The target is a bacterial nucleotidyltransferase domain-containing protein.

Target sequence: MVDSNVREEIKKIVLQYAEQVNKEFKLKEIYLYGSYIKGNHTEDSDIDVAVVAENFTGDLVEDTFRLMKLRRKIDYRIEPHPFLVDDFHENNPEAKEVIKSGLKVV

Starting minibinder sequence: QLAKVAGQLRSAQAKFQGMFPDQADGIRRLFDTAMSSERSVDDLFAELDRTNPVLANQLRDYQPLMRFLADRFRPARRAAQ

Predicted structure:
């Protein structure tokens, strides 16, 4: 069941996360997507967050590792997925779902 | 891009082995299993909680990264066969 209070709570969590991300990266956009947008989430569902920034290294393991560390003060359900600005477009299959159905929070 | 995703998994393995050197063999076995089987990463962590709870707790923050990489690796492996 999708509850407007649950969605607003998740958006607040993502905004807090965005503040931490922006301290280390040149954040451009953050999208919420996945089960919390589709409405088929459970209480154990991850909060899928696409993070679009200019100064990621481009090494997926390193960039995701740093993003995982930042969630520790916020919410461990956050699953961050880093994108360089140049990679965040419809021709990238990994970004396509986010662009098509995600909610731009920042 | 099987080689690329395999390299990403081994990079994550090496990073965790550097962080938790006392668990290096357990980490290697976990990654070897993730790369050789179709078992979900979540099931592997549930088993790890029973067999090596210290390591499971140490790696819990990074379980989503492992899941993401394994989910990309397995289709690439099947496509290469």
């Amino acid at each position: 069941m999708v509850d407007s209070n649950v969605r607003e709570e998740i958006k607040k969590i993502v905004l807090q996360y965005a503040e931490q991300v922006n301290k280390e990266f040149k954040l451009k956009e953050i999208y919420l997507y996945g089960s919390y947008i589709k409405g088929n989430h459970t209480e154990d569902s991850d909060i899928d967050v696409a993070v679009v920034a200019e100064n990621f290294t481009g090494d997926l393991v390193e960039d995701t590792f740093r993003l995982m560390k930042l969630r520790r003060k916020i919410d461990y359900r956050i699953e961050p997925h880093p994108f360089l600005v140049d990679d965040f477009h419809e021709n990238n299959p990994e970004a396509k779902e986010v662009i098509k159905s995600g909610l731009k929070v920042v | 891009q099987l080689a690329k995703v395999a390299g990403q998994l081994r990079s994550a393995q090496a990073k965790f082995q550097g962080m938790f050197p006392d668990q290096a063999d357990g980490i290697r076995r976990l990654f070897d299993t993730a790369m050789s089987s179709e078992r979900s990463v979540d099931d592997l962590f549930a088993e790890l909680d029973r067999t090596n709870p210290v390591l499971a707790n140490q790696l819990r923050d990074y379980q989503p990264l492992m899941r993401f990489l394994a989910d990309r690796f397995r289709p690439a492996r099947r496509a290469a066969q």

None of these binders has been made or tested, so every structure and binding effect is a prediction.

## Mutant 1: L65S

L65, on the binder's fourth helix, rests against target T64. L65S is predicted to render the binder less potent, and the parent sequence stays. The mutant has no reliable bound structure, perhaps because serine is too small and polar to replace leucine.

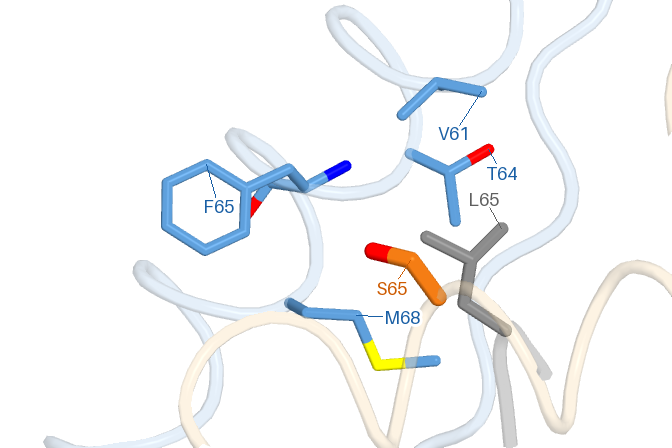
L65S near target V61, T64, F65 and M68, with the old side chain gray, the new one orange and target residues blue. The close-ups each come from a single predicted structure, whose polar contacts are dashed; only those that persist from model to model count as bonds in the text.

## Mutant 2: A12R

A12, on the binder's first helix, just grazes target V61. In the model, A12R behaves as a severely compromised binder. No convincing complex forms, suggesting that a long, charged side chain fits poorly beside this valine.

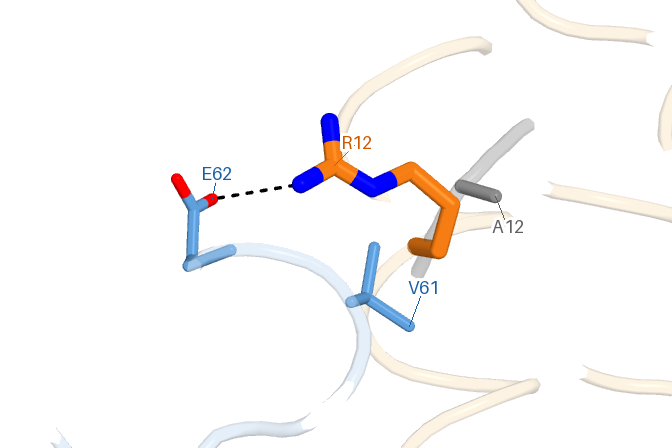
A12R beside target V61 and E62.

## Mutant 3: L65T

L65T puts threonine in place of the leucine touching target T64. Should it be adopted, the target is expected to be held more weakly. The binder's placement becomes uncertain, and threonine probably shares serine's drawbacks: short reach and a hydroxyl that is costly to bury.

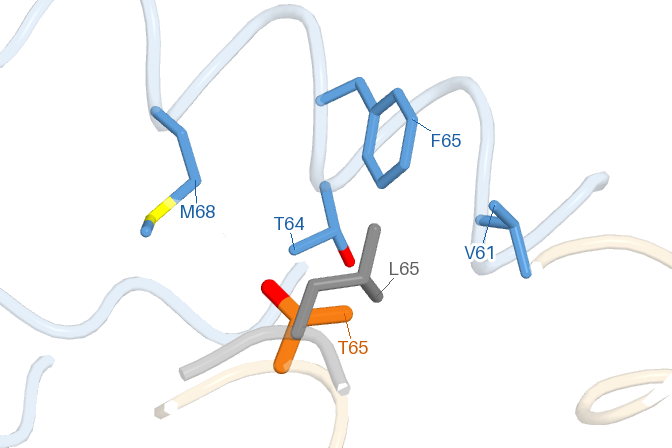
L65T with target V61, T64, F65 and M68.

## Mutant 4: L65F

L65F swaps the same leucine, against target T64, for an aromatic residue. The predicted binding call is a gain, and L65F joins the parent sequence.

The ring reaches target V61, T64, F65 and M68. Covering this largely hydrophobic patch seems to outweigh the contacts lost elsewhere: binder M19 with target F65, binder P64 with target M68, and the salt bridge from binder D61 to target R72.

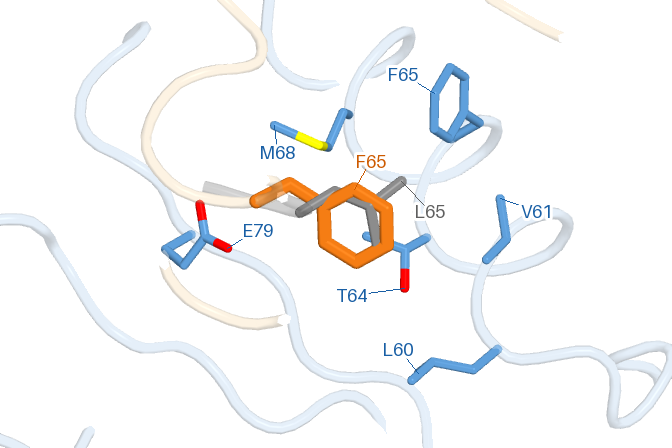
L65F among target L60, V61, T64, F65, M68 and E79.

## Mutant 5: A12V

A12V modestly enlarges the alanine that brushes target V61. There is reason to expect stronger binding, so the substitution is carried forward. Valine nestles against target V61 and F65, likely filling a nonpolar space that alanine leaves open.

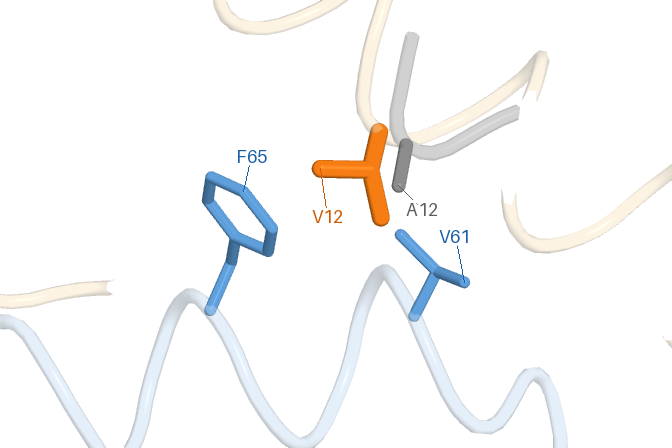
A12V beside target V61 and F65.

## Mutant 6: R67H

Binder R67, on helix 4, forms a salt bridge with D46 in a target loop. Per the model, R67H probably lowers affinity sharply. No dependable bound structure emerges. Histidine is shorter and mostly uncharged at neutral pH, so it presumably cannot sustain the bridge.

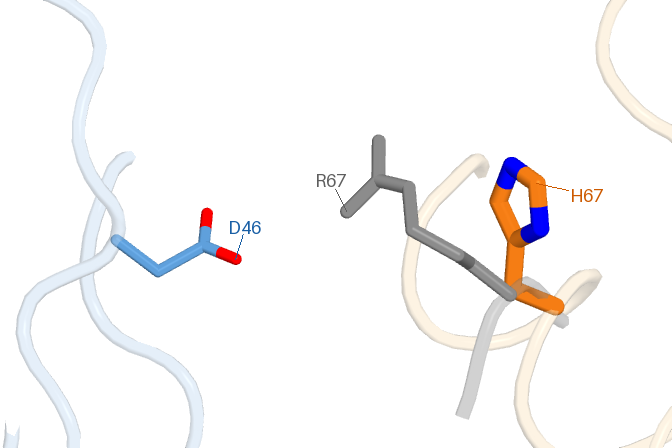
R67H beside target D46.

## Mutant 7: P64G

In the current parent sequence, P64 on helix 4 lies against target D46. P64G renders the binder more potent in the prediction and is kept. Glycine only skims target D46 and E79, so the contacts do not explain the gain. Removing proline's rigid ring may let the helix settle more comfortably.

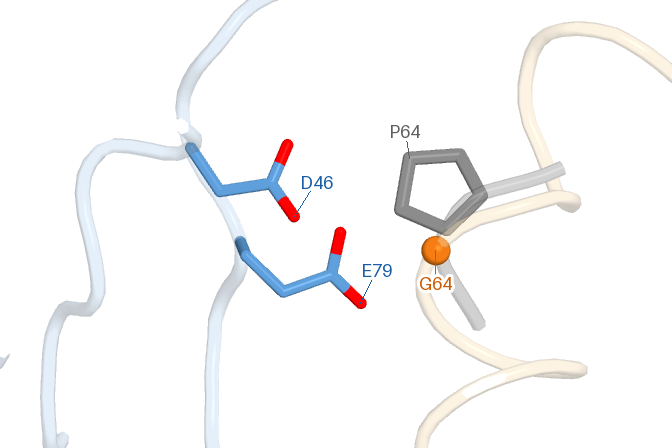
P64G near target D46 and E79.

## Mutant 8: F65S

Binder F65 now contacts target L60, V61, T64, F65 and M68, with a backbone hydrogen bond to target E79. Variant F65S is modelled as a much poorer binder. It finds no clear placement, likely because serine leaves the hydrophobic patch uncovered.

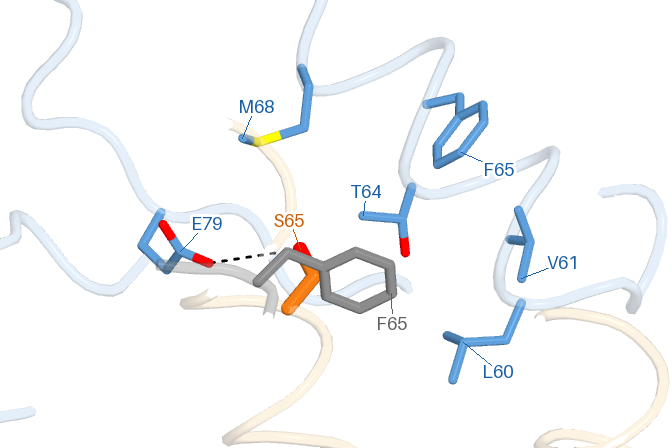
F65S among target L60, V61, T64, F65, M68 and E79.

## Mutant 9: V12P

V12P replaces the valine lying against target V61 and F65. Should it be adopted, the predicted hold on the target will be far weaker. The complex becomes uncertain. Proline cannot donate a backbone hydrogen bond and may distort helix 1.

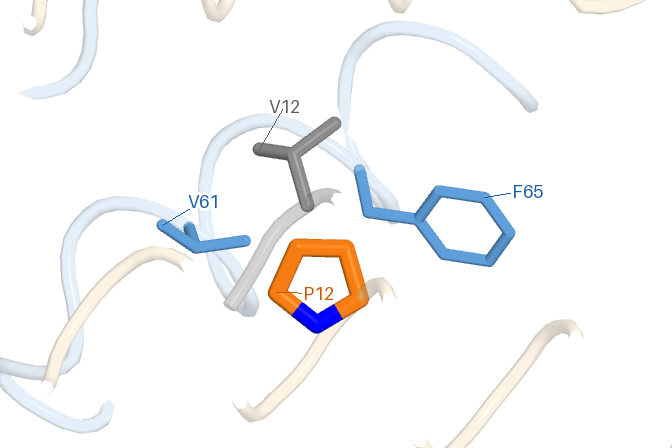
V12P beside target V61 and F65.

## Mutant 10: F65A

F65A removes the binder ring that spans the patch from target L60 to M68. The computed call is a large loss, with no trustworthy bound structure. Since alanine is nonpolar, this position appears to need bulk as well as hydrophobicity.

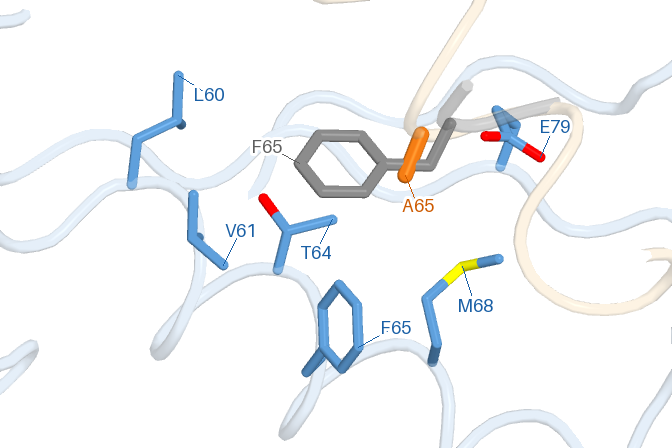
F65A among target L60, V61, T64, F65, M68 and E79.

## Mutant 11: R72L

Binder R72, on helix 4, makes a salt bridge with E94 in a target loop. There is reason to expect that R72L weakens binding. Leucine makes no lasting contact with the target, so the missing charge pair is the likely cost.

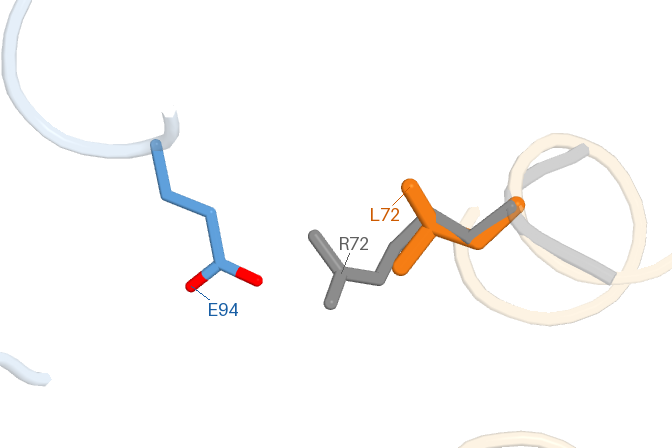
R72L near target E94.

## Mutant 12: K15R

Binder K15, on helix 1, lies along target V61 and F65 and forms a salt bridge with target E62. Per the model, K15R probably leaves affinity about the same, and lysine stays. Arginine keeps all these contacts, plausibly because it too has a nonpolar stem and a positive tip.

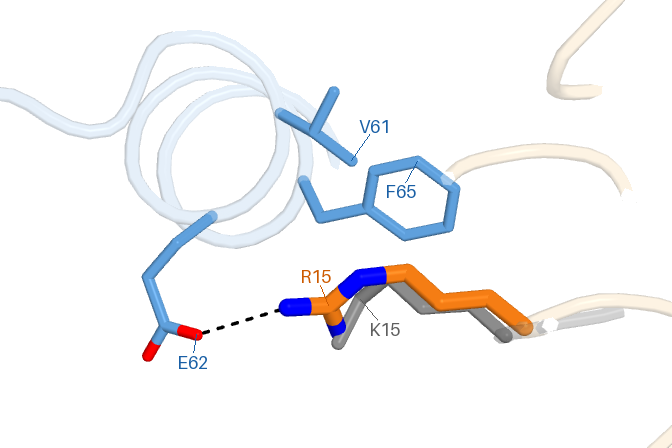
K15R with target V61, E62 and F65.

## Mutant 13: F68Y

Binder F68, on helix 4, leans on H81 in a target strand. F68Y is predicted to render the binder neither more nor less potent, and it is not kept. Tyrosine meets the same histidine, and its hydroxyl seems to add little.

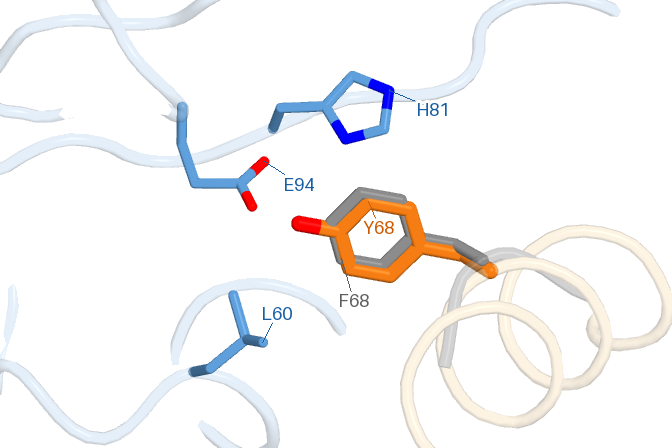
F68Y near target L60, H81 and E94.

## Mutant 14: F16N

Binder F16, on helix 1, presses against target F65. Variant F16N behaves as a badly compromised binder in the model. No reliable complex results. Polar asparagine probably gives up useful packing between the rings, and it may also unsettle the binder's own fold.

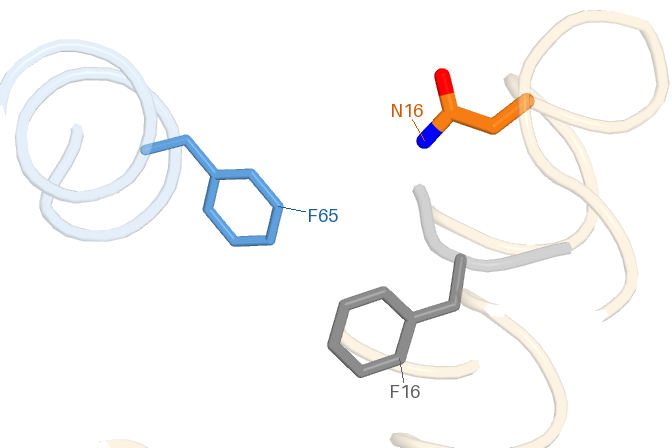
F16N laid onto the parent sequence's bound structure, beside target F65.

## Mutant 15: D61E

Binder D61, on helix 4, has a backbone hydrogen bond to target R71 and, in this parent sequence, again forms a salt bridge with target R72. With D61E, the target is expected to be held more tightly, and the substitution is adopted.

Glutamate makes the same interactions, so the contacts alone do not account for the gain. Its extra methylene may let the charges meet with less strain.

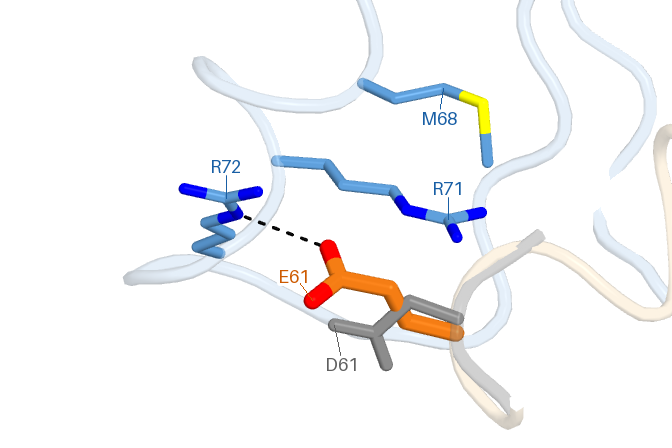
D61E with target M68, R71 and R72.

## Mutant 16: K15R

K15R returns, now alongside binder E61. The lysine here touches target V61, E62 and F65, with a salt bridge to E62. The predicted call is essentially no change, so lysine remains. Arginine retains target V61 and F65 but loses E62, hinting that this bridge is not essential.

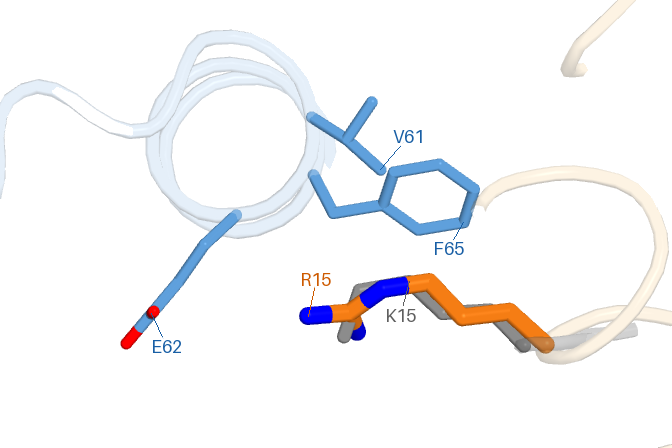
K15R in the updated parent sequence, with target V61, E62 and F65.

## Mutant 17: Y62V

Binder Y62, on helix 4, sits against target F65 and M68 and hydrogen-bonds to target R72. There is reason to expect weaker binding from Y62V. Valine reaches only target F65, and binder K15 loses its packing against target E62. The short side chain apparently cannot stand in for tyrosine's ring and hydroxyl.

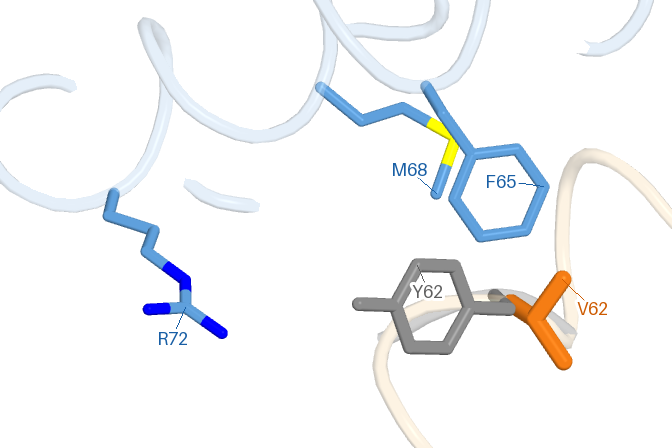
Y62V with target F65, M68 and R72.

## Mutant 18: F65N

F65N puts an amide in place of the binder ring covering target L60, V61, T64, F65 and M68. Per the model, affinity probably falls steeply. Asparagine keeps only target M68 and the backbone hydrogen bond to target E79, while binder K15 again loses packing against target E62. The backbone bond seems unable to make up for the missing ring.

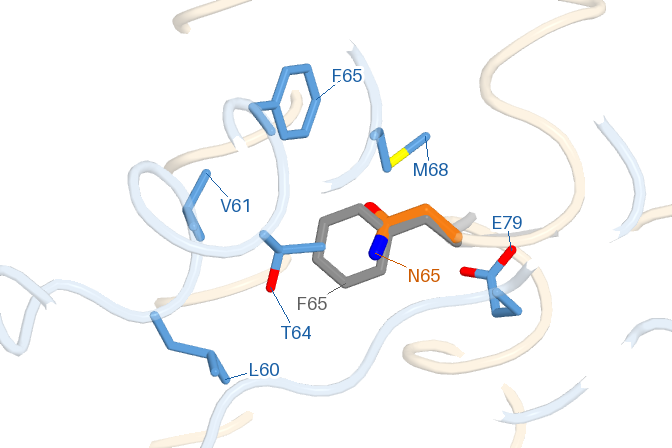
F65N among target L60, V61, T64, F65, M68 and E79.

## Mutant 19: K15Y

K15Y replaces the lysine that touches target V61 and F65 and pairs with target E62. It is predicted to render the binder less potent. Tyrosine keeps target V61 and F65 and loses E62. Arginine loses that contact in mutant 16 without penalty, so the cause may instead be the absent positive charge or the stiffer shape.

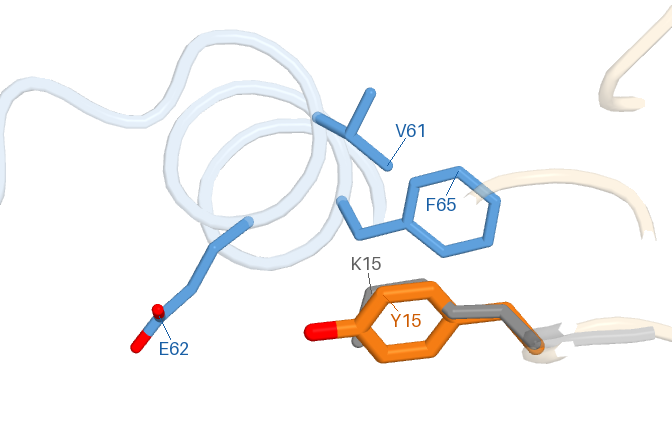
K15Y with target V61, E62 and F65.

## What this target wants

The best design carries A12V, D61E, P64G and L65F. It is predicted to bind far better than the starting sequence, with a confidently modelled interface.

Final sequence: QLAKVAGQLRSVQAKFQGMFPDQADGIRRLFDTAMSSERSVDDLFAELDRTNPVLANQLREYQGFMRFLADRFRPARRAAQ

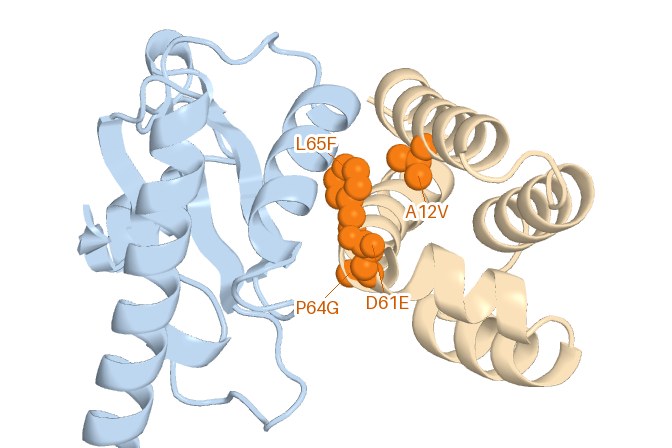
The final complex, with the target pale blue, the binder pale orange and side chains that differ from the start as orange spheres.

The predictions favor hydrophobic cover for the target's helical patch of L60, V61, T64, F65 and M68. On the binder, that means phenylalanine at 65 and 16, a compact valine at 12, and tyrosine at 62, which also hydrogen-bonds to target R72. Either phenylalanine or tyrosine at 68 serves against target H81.

Around that patch, they favor complementary charges: binder R67 with target D46, binder R72 with target E94, binder E61 with target R72, and lysine or arginine at 15 near target E62. Glycine is preferred to proline at binder position 64.

The binder substitutions they argue against are small or polar residues at 65, arginine or proline at 12, loss of the rings at 16 and 62, and removal of the positive charge at 15, 67 or 72.